The target was a pyruvate/ketoisovalerate oxidoreductase catalytic domain-containing protein.

Target sequence: MTGMIFSGFGGQGILTTGMIAAEAGMKLGMHVTWYPSYGSQMRGGTANCSVKLDTKDIASPYVKEIDILCAMNAASVDKFQGHMRPGALLLVDAGAVPESHPMREDVQVVRVPVAEIANECENPKGANLVMLGAIAAHTDLFEVETLAKLVDEFFAKKGKTNPKNKLCLLAGAKCE

Starting minibinder sequence: SNRREFSKEEVEERMKRLREQFKDDVEEEKDDEDVMDDINLVFDWAEDVYKNGYDTAKLYGDV

Structure prediction before any mutation:
Amino acid sequence: MTGMIFSGFGGQGILTTGMIAAEAGMKLGMHVTWYPSYGSQMRGGTANCSVKLDTKDIASPYVKEIDILCAMNAASVDKFQGHMRPGALLLVDAGAVPESHPMREDVQVVRVPVAEIANECENPKGANLVMLGAIAAHTDLFEVETLAKLVDEFFAKKGKTNPKNKLCLLAGAKCE
Amino acid sequence: SNRREFSKEEVEERMKRLREQFKDDVEEEKDDEDVMDDINLVFDWAEDVYKNGYDTAKLYGDV
Repeated sequence: MTGMIFSGFGGQGILTTGMIAAEAGMKLGMHVTWYPSYGSQMRGGTANCSVKLDTKDIASPYVKEIDILCAMNAASVDKFQGHMRPGALLLVDAGAVPESHPMREDVQVVRVPVAEIANECENPKGANLVMLGAIAAHTDLFEVETLAKLVDEFFAKKGKTNPKNKLCLLAGAKCE
Repeated sequence: SNRREFSKEEVEERMKRLREQFKDDVEEEKDDEDVMDDINLVFDWAEDVYKNGYDTAKLYGDV
């Protein structure tokens, strides 16, 4: 069982990031749940998406213990880090979460300069894909090349082909 | 295996349940183009998932 939460602002592609992760799990033959949280009070606040992957059937869509938290702002860190499993992975947008922000001492924190990387790829809208690349590099869940192909296919189906999306993902995978 | 052929009727029924689960979110966010674009992408994506027969995937309205 791997429980993931992606959290950020509404309109930042949080739901899309979860959809890509869920689809990657499905293509690997896993059982998958995908569960978003949106609402009128989320305007300017957090939007989040929960994804669970398992080799066995999944009874609940709720991520009780978080294995991977991807936080695009400080509010998302504060909202979810208390539910992280000890030794879990916390990826944060380095530009949005200052180094002084309180973090759990028993989790692996990966700070990703997503806006800088996305801008270097000439694709500022690809910050969430930079994070997916970083997840692939820091976990055993997904191969980077498999995710890169899936990203291209995902957006091509909607007539939104942008080869710079794959560049964002590949660049994120090189982030330490 | 997590794939089986879904009939057209099974896909339609799953999509109906998913749209109903998002009904309040759509009403609350209908004037926000960015949020509505995200929600509509969910519907298009979910329909594709169902058409490809992923019977082990539980999307928002399935759980």

Every structure and outcome here is a computed prediction, untested by experiment.

Were the binder to take on Y60L, the first prediction ran, binding would stay about the same. In the binder's C-terminal loop, Y60 lay against target W34, Y35 and P36. Leucine gave up the packing against W34 but kept the other two neighbors and a backbone hydrogen bond to W34, so the aromatic ring appeared dispensable. The starting binder remained the parent sequence, the best so far and the basis for the next design.

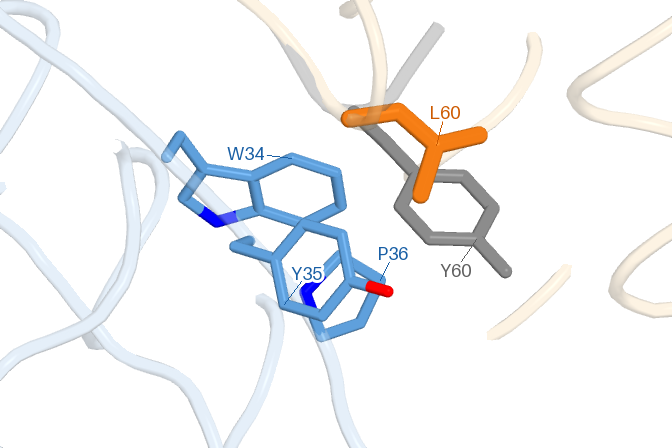
Y60L beside target W34, Y35 and P36, with the old side chain in gray, the new one in orange and target residues in blue. Throughout, dashed lines are the polar contacts of just the one model drawn; the text goes by what most predictions agree on, which may be fewer bonds.

Our model suggested that T56I greatly enhanced recognition of the target. In the same loop, T56 had touched target H31 and hydrogen bonded to the backbones of M30 and V32. Isoleucine instead rested against target W34 and paired with its backbone, while binder Q21 gained a hydrogen bond to the backbone of target P36. Replacing a hydroxyl with hydrocarbon probably encouraged the loop to slide along the target strand toward a more hydrophobic seat. This design became the parent sequence.

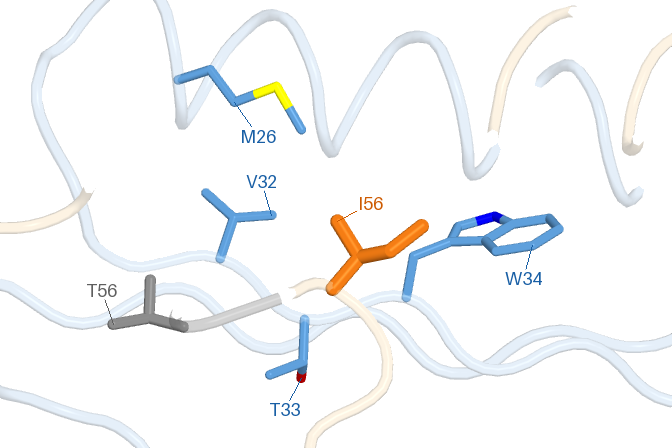
T56I near target M26, V32, T33 and W34, with the old binder laid onto the new pose.

Scoring D32G suggested far poorer binding, and the substitution was dropped. D32, in the loop between the binder's helices, had no lasting contact with the target, and the glycine variant could not be placed reliably, so contacts offered no explanation. Glycine's flexibility may have loosened the turn that positioned the helices.

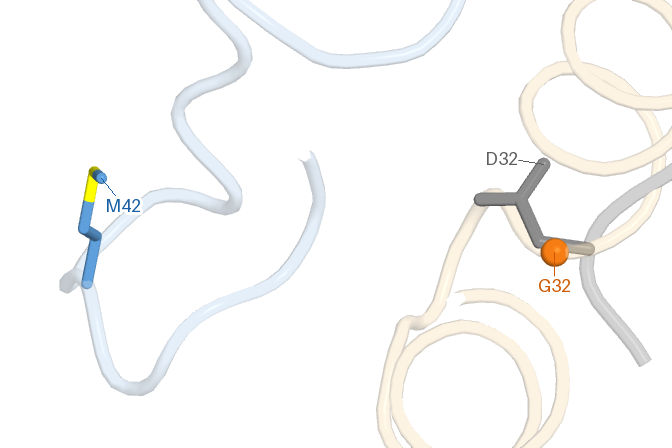
D32G shown with target M42.

With D48E+K58E in place, the binder was predicted to fall far short of the parent sequence. On the second helix, E48 kept a salt bridge to target K158 and added one to K157, but came close to the negatively charged E23. In the binder's terminal loop, reversing the charge of K58 erased a salt bridge to target D57, packing against T33 and a hydrogen bond to the I58 backbone. Either substitution could have done the damage, and neither was kept.

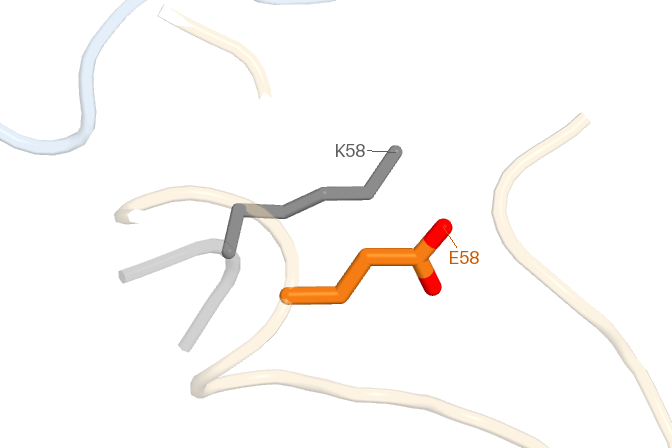
K58E with the old binder laid onto the new pose and no target residue near enough to draw.

Had the binder adopted D55H, the expected result would have been a large loss of binding. Loop residue D55 only grazed target V32 and T33, and histidine made no consistent contact. However, neighboring I56 lost its backbone hydrogen bond to target W34, and binder Q21 and D48 lost polar contacts too. The aspartate may have mattered mainly for the loop's shape, and it stayed.

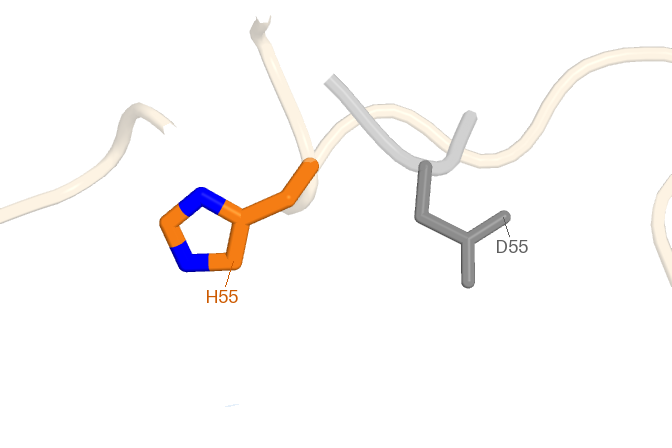
D55H, with no target residue within drawing range.

Our model indicated that F22K severely hindered recognition. From the first helix, F22 nestled against target L15, P36 and Y38, whereas lysine only brushed Y38. The binder shifted, gaining a salt bridge from its D37 to target K160 but losing contacts made by its N2, Q21 and D25. A flexible, charged side chain was probably a poor replacement for a ring on this largely nonpolar patch, and F22 was retained.

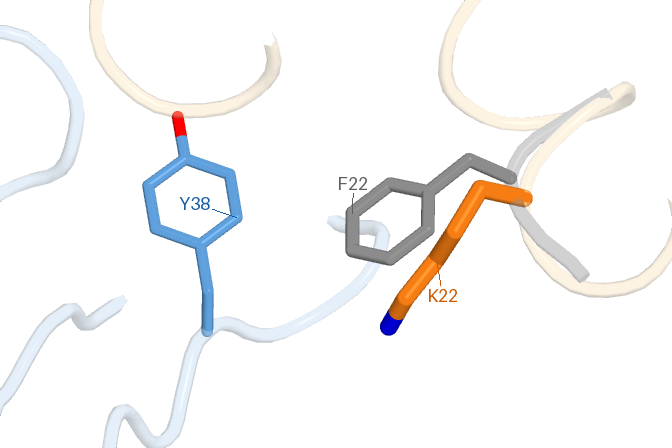
F22K beside target Y38, with the old binder superimposed on the new pose.

Scoring N2H+D25L pointed to poorer predicted binding, and the pair was set aside. Near the binder's N terminus, N2 had hydrogen bonded to the backbones of target G29 and M30 and touched M30 and H31. Histidine held none of these contacts. On the first helix, L25 met target Y38 as the aspartate had. The N-terminal losses were a plausible cause, but the substitutions were not tested separately.

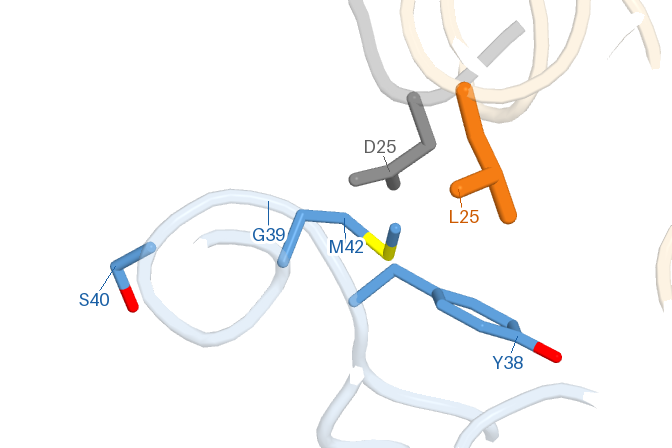
D25L with target Y38, G39, S40 and M42.

With A57V in place, the binder outperformed the parent sequence in the prediction. Alanine had only skimmed target W34 and P61, while valine settled against W34. Next door, binder I56 traded its packing against W34 for target M26 and V32. Valine's larger, branched side chain favors an extended backbone and probably fitted the loop better to the target strand. This design became the parent sequence.

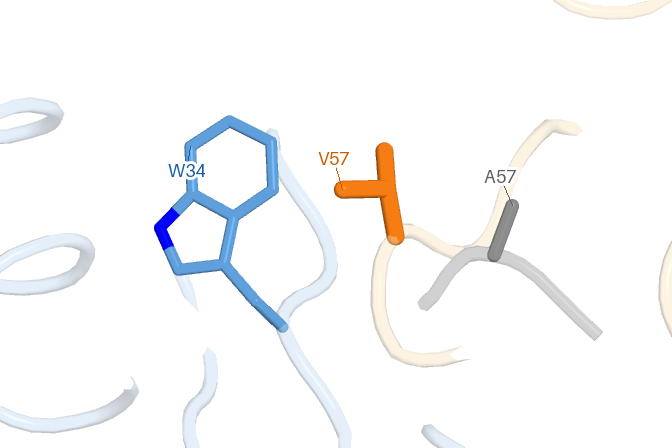
A57V beside target W34, with the old binder overlaid on the new pose.

Were the binder to carry L59Y, the modelled result would be essentially unchanged binding. Leucine and tyrosine both made only glancing contact with target Y35. This loop position apparently lay too far toward the edge of the interface for a ring to help, and L59 stayed.

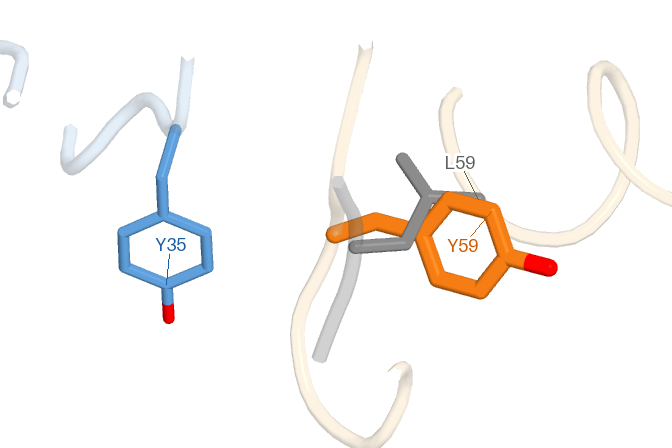
L59Y next to target Y35.

Our model suggested that I56V+Y60K enhanced recognition. V56 preserved the contacts with target M26 and V32 and the backbone hydrogen bond to W34, and added packing against T33. Farther along the binder's loop, K60 was as loosely associated with target Y35 as tyrosine had been. The smaller valine may have fitted the strand more neatly, though neither substitution could be credited alone. Both entered the parent sequence.

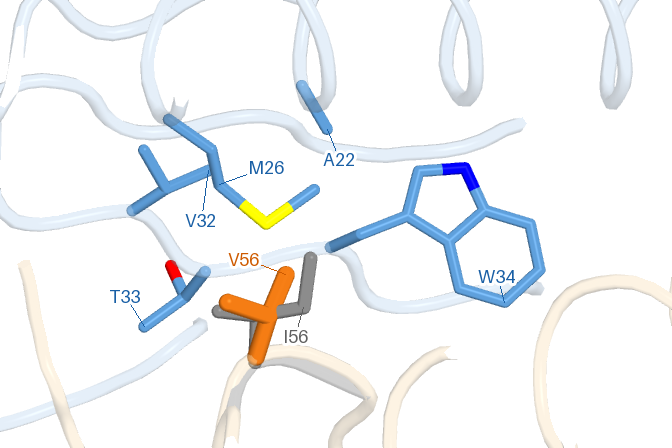
I56V among target A22, M26, V32, T33 and W34.

Scoring V42I left predicted binding about where it was. On the second helix, both side chains sat against target L15, M19 and W34. This hydrophobic patch seemed to accommodate the extra carbon without offering it a new partner, so V42 remained.

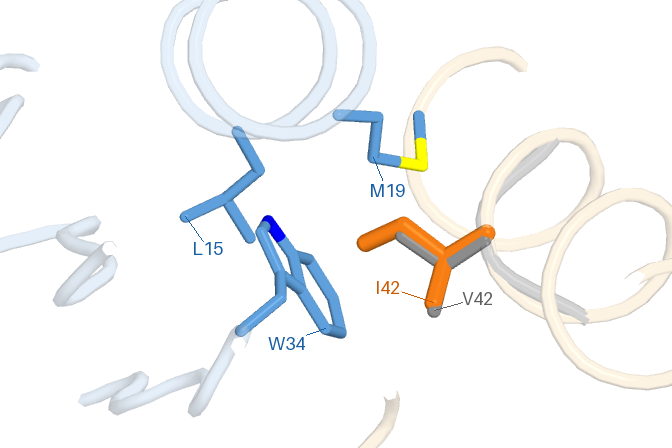
V42I facing target L15, M19 and W34.

With Y54K in place, the binder was expected to match the parent sequence. Lysine took over the loop tyrosine's contact with target M26, presumably through the hydrocarbon stretch of its side chain. The backbone of binder S1 also gained a hydrogen bond to target H31, to no evident benefit. The substitution was not carried forward.

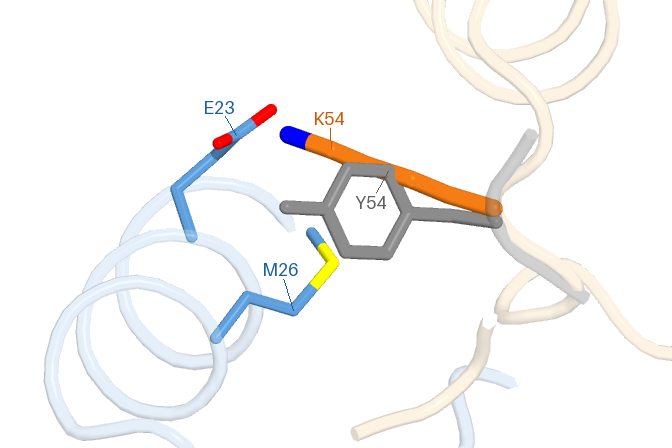
Y54K near target E23 and M26.

Had the binder taken on V35I, computed binding would hardly have changed. Either residue reached from the second helix to target G10 and Y38. Valine apparently already covered the available surface, and it was kept.

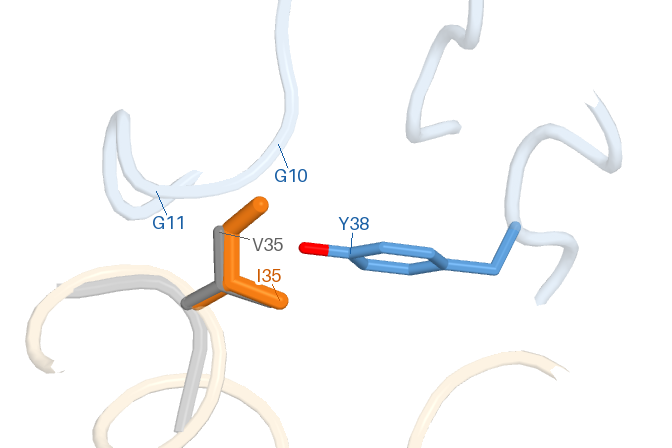
V35I alongside target G10, G11 and Y38.

Our model indicated that D25V+K60F had little effect on recognition. V25 maintained the first helix's contact with target Y38, while F60, like lysine, scarcely reached target Y35. Binder V63 picked up a contact with target S60. Making both positions hydrophobic seemed to offer no net advantage, and the parent sequence stood.

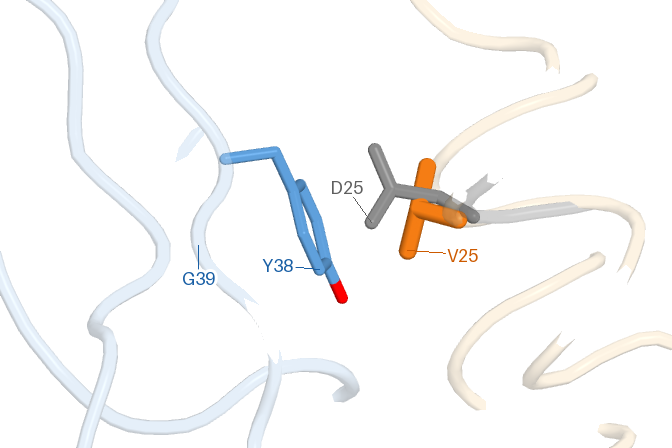
D25V beside target Y38 and G39.

Scoring N2Y suggested similar binding. In the parent sequence, N2 now touched target H31 and V32 and hydrogen bonded to the V32 backbone, whereas tyrosine kept only H31. The hydrogen bond thus looked expendable here, a reason for caution in blaming position 2 for the N2H+D25L result. Asparagine stayed.

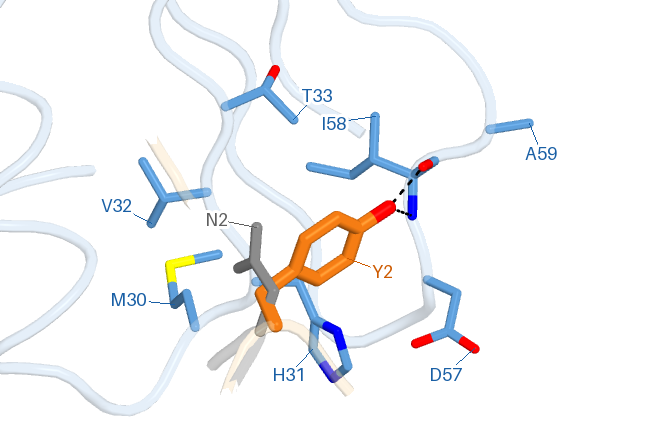
N2Y with target M30, H31, V32, T33, D57, I58 and A59.

With D38E+V42M on its second helix, the binder was predicted to be level with the parent sequence. D38 had hydrogen bonded to the backbones of target G11 and G13, and the longer glutamate also reached those of I14 and L15. Binder M42 kept target M19 and W34 but lost L15. A gain and a loss may have cancelled, or both may have been unimportant. Neither substitution was adopted.

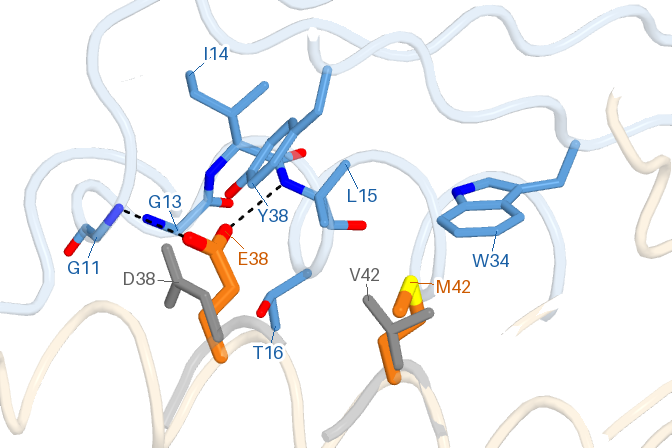
D38E+V42M amid target G11, G13, I14, L15, T16, W34 and Y38.

Were the binder to acquire D34K, no real change in binding would be expected. Early in the second helix, D34 touched target G11 and formed a salt bridge with K125. Lysine kept only the G11 contact, suggesting that the bridge contributed little, as is common for ion pairs exposed to water. D34 was retained.

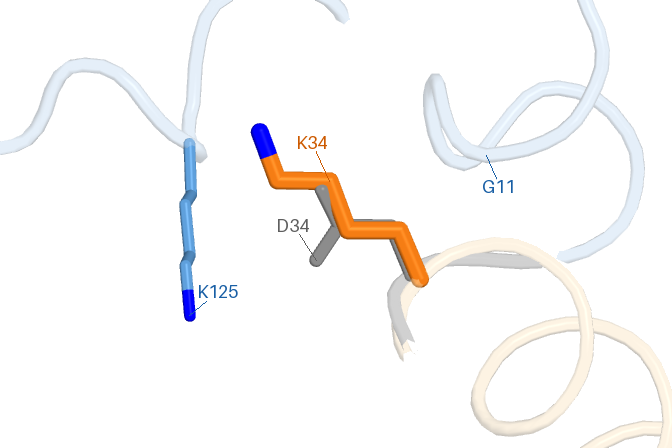
D34K near target G11 and K125.

Our model suggested that E29F left recognition much the same. Glutamate on the first helix had no persistent target partner, and phenylalanine reached target G45. Meeting a loop glycine probably buried too little of the ring to matter, and the substitution was left out.

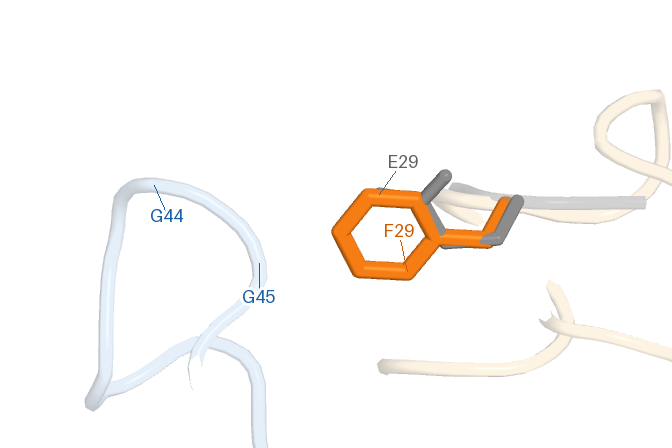
E29F with target G44 and G45.

The best design overall carried T56V+A57V+Y60K relative to the start, and was predicted to bind far better, with a confidently modelled interface.

Final sequence: SNRREFSKEEVEERMKRLREQFKDDVEEEKDDEDVMDDINLVFDWAEDVYKNGYDVVKLKGDV

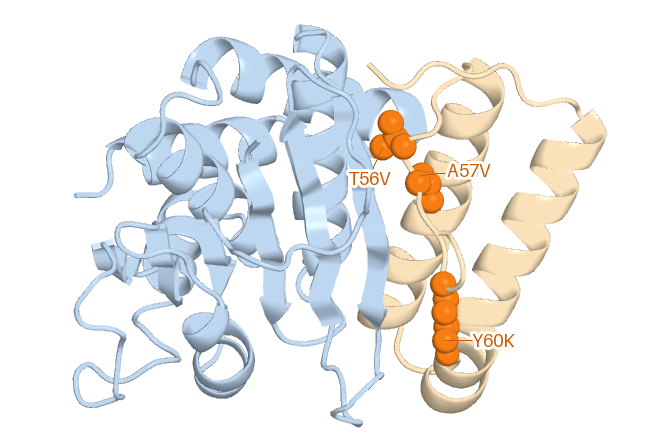
The whole final complex, with the target in pale blue, the binder in pale orange and side chains that differ from the start as orange spheres.

Against this target, the predictions favored branched hydrophobic side chains at binder positions 56 and 57, with valine at both in the best design. They lay against target M26 and the strand from V32 to W34, while the backbones of binder V56 and K58 paired with W34. The predictions also preferred phenylalanine to lysine at binder position 22, facing target L15, P36 and Y38.

On the second helix, hydrophobic L41, V42 and W45 covered the surface around target M19, W34 and F154, although L41 and W45 were never varied. An acidic residue at binder position 38 engaged the backbone of the target's glycine-rich loop, and binder D48 paired with target K158.

The predictions argued against D32G and D55H, even though those binder positions hardly met the target, and against F22K and the pairs D48E+K58E and N2H+D25L. Extra bulk at binder positions 29, 35, 42 and 59 brought no advantage. What they favored most was a close nonpolar fit along the target's W34 strand, with its backbone pairing intact.